# Mutating a nanobody against a bacterial phosphopantetheine-binding protein

Target, a bacterial phosphopantetheine-binding protein (possibly a single domain of it): PSGKVDRRALPAPEGDAYGAREYEAPVGKVEQPLAEIWAELLGVERVGRGDDFFALGGHSLLAVQMISRVRQAMDVELALAAVFEAPVLSALADRILDLRLARFDPATLARLAQRFREPGAETAPALEGAG

Starting nanobody, numbered sequentially along the chain: QVQLQESGGGLVQAGGSLRLSCAKSGRTSFIAIMGWFRQAPGKEREFVAAIYLFNGIPNYADSVKGRFTILRDKGMNTAYLQMNSLEPEDTAVYYCAAEELFFDTPDGIRFWGQGTQVTVSS

Modelled complex:
């Protein structure tokens, strides 16, 4: 059948719900791999940055699997509660970014802070002193 | 794209106060620092204040220390600059800036707002 599908395509479309949602592609170094993880676990063809994990068919067992995949791919330990608190892809990606940022060592943060104080040529980032 | 929008500038008498805001919008990004620079007529752009988004640690230029306070909201999308005890020398265009850091390289990209005018009359 022409309608190559996730199978019985037809749960005959939860039509209204899917039709109301506008797709926005995931962007950036966290949303893109997170969307790939969701698509694989949830069995869907694509995941947009505004999609909700549970609305796409997620549940707590899949959330645990997603957390494991995030740890493997991004070296971040995401709490299960965070998935329930921030189930939209872009919002969960923000949580992941916060956790990743908190793991930078103090020397790295100090160098970043020092670099930021420079007004900077509007083009090239400073070559960061040490170079 | 990451976008920065400043607000809160204006005219104020010496000794007065203003609060600037800078809101980040656009794609999800690894923004590690937000802060403020200013440029007075005929002068070079200079650093004013910065705040780390994940823990709220501030950093100030000596010229504003004790008078200005940089803060962030809990969502980490907005930074504020509370400016007290303003002096005519604080007159400048104030620019919000943010620095994105990438996981896989030490390079970053700085984003700038369009600027908001602060004028302190004597």
């Amino acid at each position: 059948p022409s309608g190559k599908v996730d199978r019985r395509a037809l749960p005959a479309p939860e039509g209204d719900a899917y039709g109301a949602r506008e797709y926005e592609a995931p962007v950036g170094k966290v949303e893109q791999p997170l969307a790939e993880i969701w698509a694989e676990l949830l069995g869907v063809e694509r995941v947009g940055r505004g999609d909700d994990f549970f609305a796409l068919g997620g549940h707590s067992l899949l959330a645990v699997q997603m957390i494991s995949r995030v740890r493997q791919a991004m070296d971040v330990e995401l709490a299960l509660a965070a998935v329930f608190e921030a189930p939209v892809l872009s919002a969960l990606a923000d949580r992941i970014l916060d956790l990743r940022l908190a793991r930078f060592d103090p020397a790295t943060l100090a160098r970043l802070a020092q670099r930021f104080r420079e007004p900077g040529a509007e083009t090239a980032p400073a070559l960061e002193g040490a170079g | 794209q990451v976008q920065l929008q400043e607000s809160g500038g204006g005219l104020v008498q010496a000794g007065g106060s203003l609060r600037l805001s800078c809101a980040k919008s656009g794609r999800t990004s690894f923004i590690a620092i937000m802060g403020w620079f200013r440029q007075a007529p005929g002068k070079e752009r200079e650093f004013v204040a910065a705040i780390y988004l994940f823990n709220g640690i501030p950093n100030y230029a000596d010229s504003v220390k004790g008078r200005f306070t940089i803060l962030r909201d809990k969502g980490m999308n907005t930074a504020y600059l509370q400016m007290n005890s303003l002096e005519p020398e604080d007159t400048a265009v104030y620019y919000c800036a943010a620095e994105e850091l990438f996981f896989d390289t030490p390079d970053g990209i700085r984003f700038w707002g369009q600027g908001t005018q602060v004028t302190v009359s004597s």

All structures and mutational effects below came from computation, and none was measured by experiment.

1. F30G+G108T was predicted to render the binder much stickier toward the target. The starting nanobody could not be placed reliably, so there were no earlier contacts to compare. In the variant, G30 in CDR1 made a backbone hydrogen bond to target D98, while T108 in CDR3 only grazed target R115. Removing the bulky ring may have let CDR1 approach the helix, although the two effects could not be separated. This variant became the parent sequence.

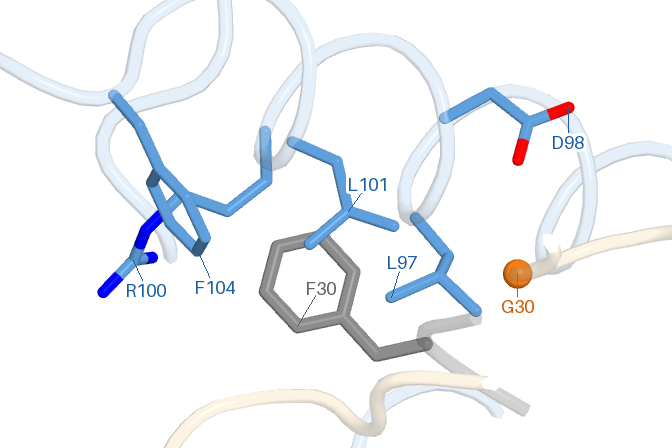
F30G near target L97, D98, R100, L101 and F104, with the old side chain in gray, the new one in orange and target residues in blue. The close-ups each come from a single predicted structure, whose polar contacts are dashed; the discussion ignores those that don't recur across predictions.

2. With S29I+T108V, the modelled complex seemed far more loosely bound than that of the parent sequence. Binder S29 in CDR1 had rested against target D94, and isoleucine reached L97 as well. Binder V108 leaned more fully on target R115, and binder F102 gained contact with target K29. Both mutations, however, replaced a hydroxyl-bearing side chain with a hydrocarbon beside a charged residue, which may have outweighed the added contact. Neither was kept.

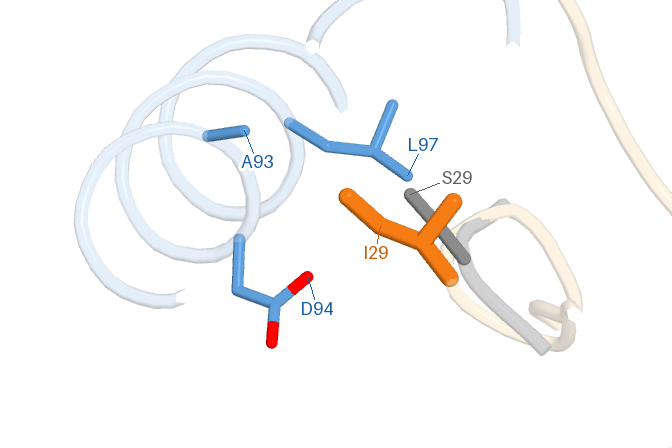
S29I beside target A93, D94 and L97, with the earlier binder superimposed on the new pose.

3. It appeared that N59L+F103H left predicted affinity much lower, and no dependable pose remained. In the parent sequence, N59 in CDR2 had hydrogen-bonded to target R117, and F103 in CDR3 had lain against target V30, L97 and R100. Leucine cannot make that side-chain hydrogen bond, and histidine is more polar than phenylalanine, so either mutation could have been responsible. Both were dropped.

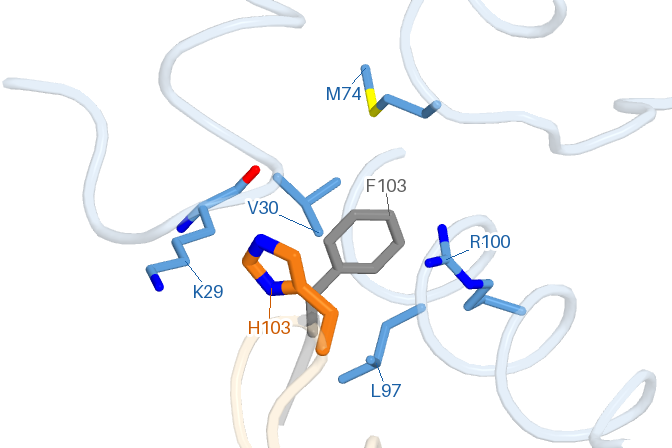
F103H among target K29, V30, M74, L97 and R100, with the variant overlaid on the earlier pose.

4. R27K+R110N seemed to hurt computed binding badly, leaving the binder's position uncertain. R27 in CDR1 had formed a salt bridge with target D94, despite lying near the like charge of target R49. R110 in CDR3 had rested on target F116 and hydrogen-bonded to its backbone. Lysine keeps the charge but offers fewer hydrogen-bond donors, while asparagine gives up both charge and reach. Either could have mattered, and both arginines stayed.

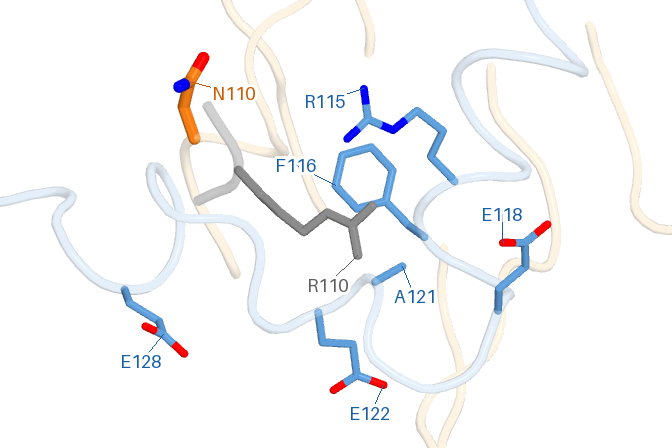
R110N and its surroundings, including target R115, F116 and E118.

5. E99Q, in CDR3, greatly weakened predicted binding to the target. Glutamate and glutamine both lay against target F116, so the contacts did not explain the result. Since the two are nearly the same size, the negative charge probably mattered, perhaps in supporting the loop's shape. The parent sequence kept E99.

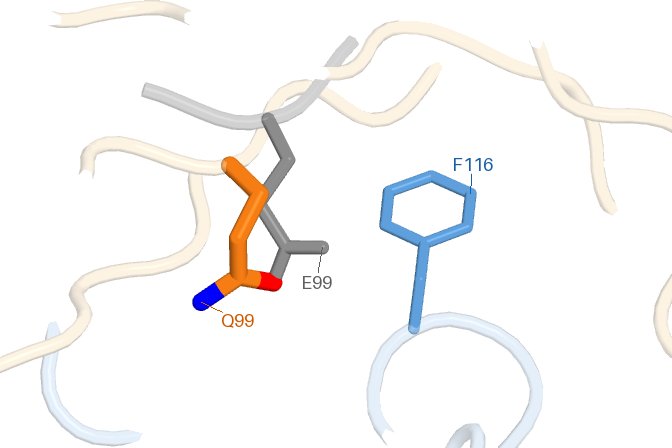
E99Q next to target F116.

6. S29V made the binder much less sticky toward the target in the prediction. Serine had touched target D94, whereas valine touched L97 instead, and F54 in CDR2 lost contact with target A102. This time position 29 was changed alone. Together with the earlier isoleucine variant, the result suggested that a branched hydrophobic residue was a poor substitute for a small polar one beside the aspartate. Serine was retained.

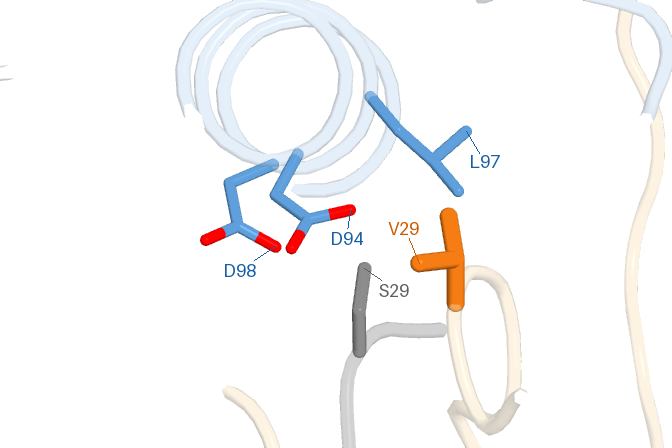
S29V alongside target D94, L97 and D98.

7. With T105G+P106D, both in CDR3, the predicted complex seemed more tightly bound. Binder T105 had made no consistent contact, but G105 formed a backbone hydrogen bond to target R111. Binder P106 had hydrogen-bonded through its backbone to target R115, while D106 just brushed R111. Binder D104 also gained a salt bridge with target K29. A more flexible, more acidic loop plausibly suited these basic neighbours, though neither mutation could be credited alone. Both entered the parent sequence.

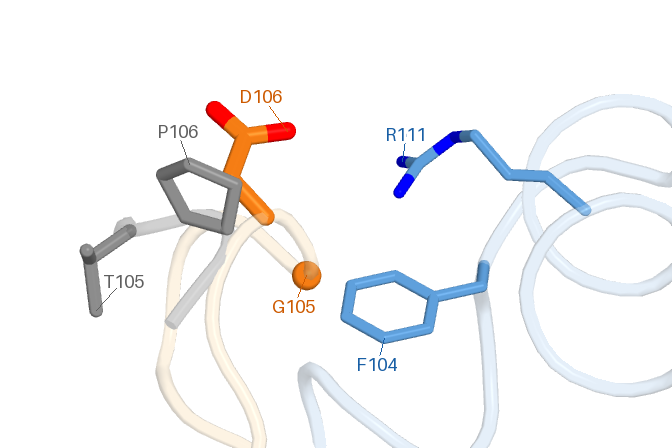
T105G+P106D near target F104 and R111, with the earlier binder superimposed on the new pose.

8. S29T+F103R appeared to leave expected affinity far lower, and the variant could not be docked with confidence. In the current parent sequence, binder S29 had hydrogen-bonded to target D94. Binder F103 had nestled among target V30, M74, V76, L97 and R100, with a backbone hydrogen bond to R100. Arginine would bring a positive charge into this largely hydrophobic site, beside another arginine. That was a plausible cause, but threonine's extra methyl group could also have contributed. Neither mutation was carried forward.

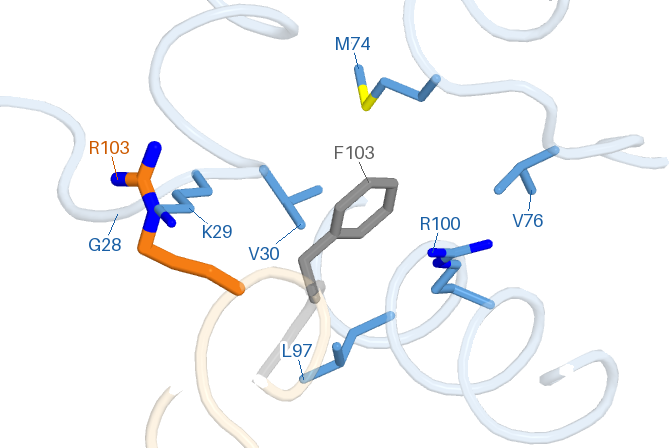
F103R among target K29, V30, M74, V76, L97 and R100, with the variant overlaid on the earlier pose.

9. F102L+D106P, again in CDR3, seemed very harmful to modelled binding. Binder F102 had lightly touched target L97, L101 and F104, and leucine made no lasting contact. The restored proline traded a light touch on target R111 for the old backbone hydrogen bond to R115. The pose also shifted. Binder Y52 moved its hydrogen bond from the backbone of target L101 to that of L109, and binder L101 met target F104, while binder F54 and F103 lost target A102 and V76, respectively. The cost may have come from this rearrangement, and the parent sequence was left unchanged.

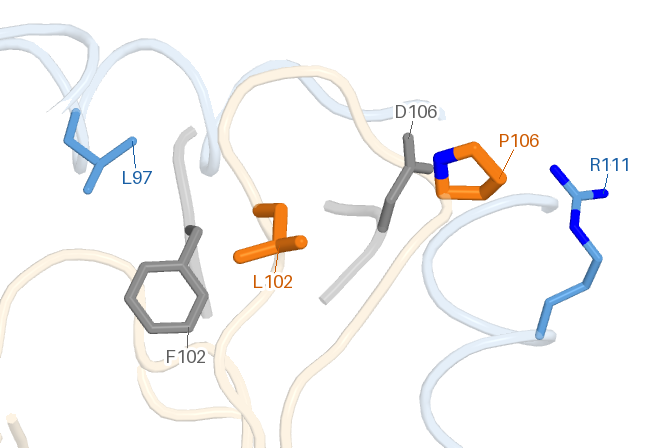
F102L+D106P with target L97 and R111.

10. F102D strengthened predicted binding to the target. In place of phenylalanine's marginal hydrophobic contacts, aspartate formed a salt bridge with target K29. Binder F103 now also touched K29, and binder G30 and G105 gained backbone hydrogen bonds to target D98 and R115, respectively. The ring had apparently contributed little, and a charge complementary to the nearby lysine made better use of the position. F102D joined the parent sequence.

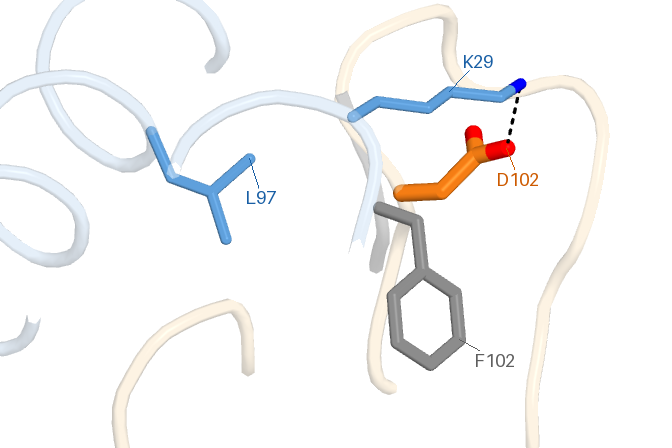
F102D near target K29 and L97.

11. F54L+G105Y was computed to render the binder far less sticky toward the target. Binder F54 had covered target D98, L101 and A102, and leucine no longer reached D98. Binder Y105 hydrogen-bonded to target R100 and lay against R100, L101, F104 and T108, keeping glycine's backbone bond to R115 but losing the one to R111. Binder D102 gained packing against target K29, but F103 lost it, and D106 lost the salt bridge to target R111 and backbone bond to R115 that it had by then formed. Tyrosine may have won its contacts at its neighbours' expense, although F54L could have shared the blame. Both mutations were discarded.

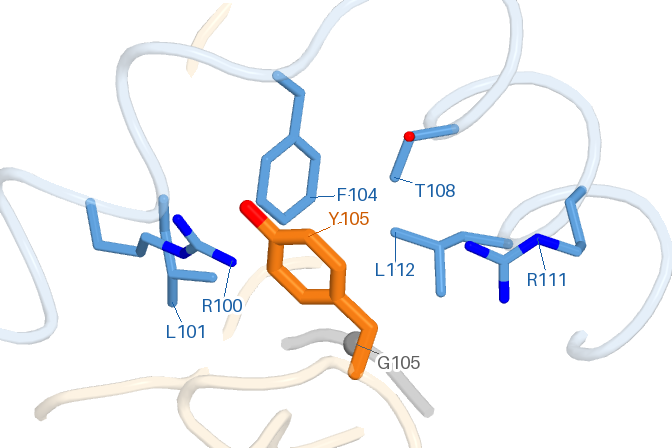
G105Y amid target R100, L101, F104, T108, R111 and L112.

12. With G105D, the computed complex seemed much more loosely bound. Aspartate touched target F104 and formed a salt bridge with R111, but glycine's backbone bonds to R111 and R115 disappeared. Binder D106 lost its own bridge to R111, binder F103 lost contact with target K29, and binder G30 lost its bond to target D98. The new salt bridge thus seemed merely to replace an existing one while disturbing the loop. Glycine stayed.

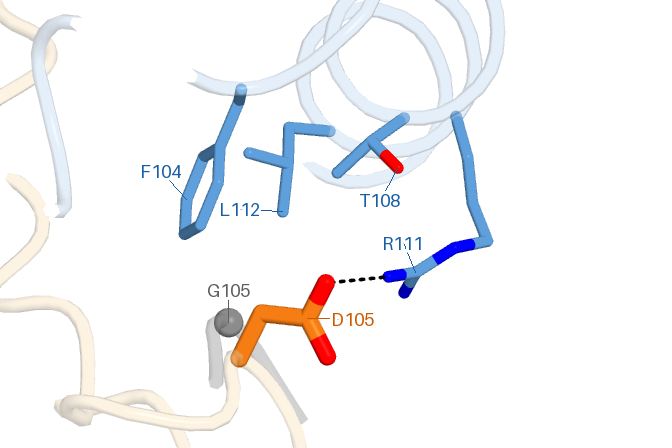
G105D beside target F104, T108, R111 and L112.

13. G105Q appeared to leave modelled affinity much lower. Glutamine only skimmed target R100, T108 and R115, and made neither of glycine's backbone bonds. Once more, binder F103 lost target K29 and binder D106 lost its bridge to target R111. Aromatic, acidic and neutral polar replacements had all disrupted these same contacts, suggesting that the loop needed glycine's small size or backbone freedom. The mutation was not adopted.

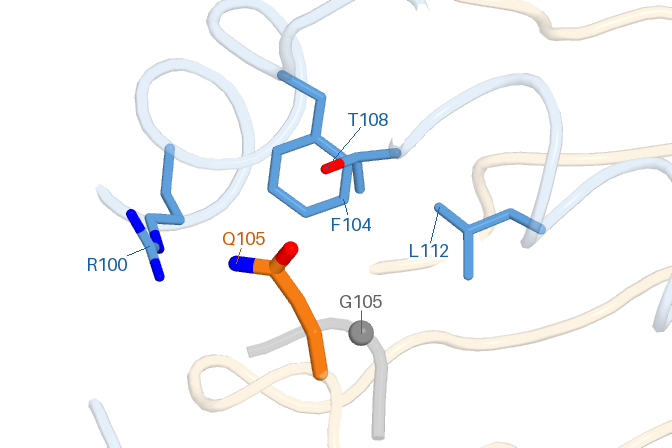
G105Q beside target R100, F104, T108 and L112.

14. I33N+D102W seemed to hurt predicted binding severely. I33 in CDR1 had contacted target L112 and F116, whereas asparagine kept only F116. Binder W102 gave up the salt bridge with target K29 for glancing contact with target L97 and L101, much like the earlier phenylalanine, and binder F103 lost K29 too. Each mutation removed a well-matched interaction, so both may have contributed. Neither was retained.

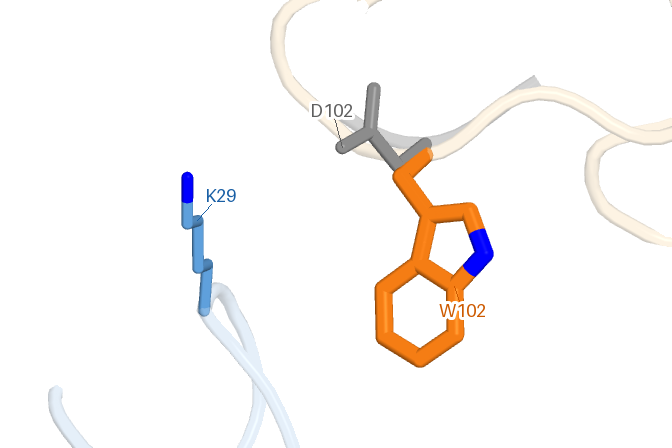
D102W near target K29.

15. F103D+D107R, both in CDR3, sharply weakened computed binding to the target. Binder D103 still touched target K29, V30 and R100 and formed a salt bridge with R100, but it lost M74, V76, L97 and the backbone bond to R100. Binder D107 had grazed target K29, and arginine found no stable partner. The new salt bridge probably could not repay the lost hydrophobic contact, and reversing a charge near the lysine may have added to the cost. The parent sequence stood.

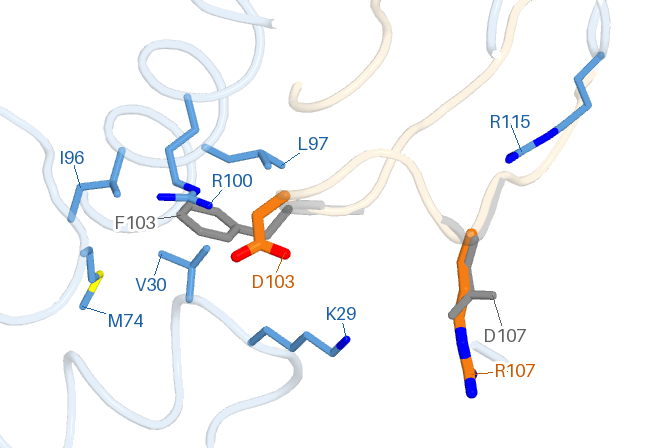
F103D+D107R with target K29, V30, M74, I96, L97, R100 and R115.

The best design came from variant 10 and carried F30G+F102D+T105G+P106D+G108T. It had a confidently modelled interface and was predicted to bind far better than the starting nanobody.

Final sequence: QVQLQESGGGLVQAGGSLRLSCAKSGRTSGIAIMGWFRQAPGKEREFVAAIYLFNGIPNYADSVKGRFTILRDKGMNTAYLQMNSLEPEDTAVYYCAAEELDFDGDDTIRFWGQGTQVTVSS

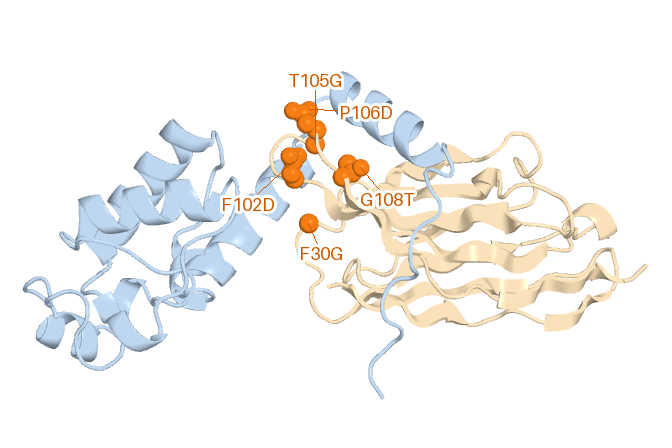
The whole final complex, with the target in pale blue, the binder in pale orange and side chains that differ from the start as orange spheres.

The predictions favored a binder that combined hydrophobic contact with well-placed acidic residues. In CDR3, F103 occupied the site formed by target V30, M74, V76, L97 and R100. Binder D102 and D104 paired with target K29, and D106 with target R111, while G105 bonded through its backbone to target R111 and R115. A second hydrophobic centre, target F116, was surrounded by binder I33, F37, F47, A50, A97, E99 and R110, with glutamate preferred over glutamine at 99. In CDR1, R27 and the small polar S29 met target D94, and G30 bonded to target D98. In CDR2, Y52 and F54 engaged the region around target L101, and N59 bonded to target R117. Framework contacts with target A126 to E128 completed the interface but were never varied.

The predictions argued most directly against valine at binder position 29, loss of charge at 99, a side chain at 105 and a return to phenylalanine at 102. Polar or charged replacements for F103 also fared badly, though always alongside another mutation. Overall, they favored new contacts that left the neighbouring hydrogen bonds, salt bridges and hydrophobic packing intact.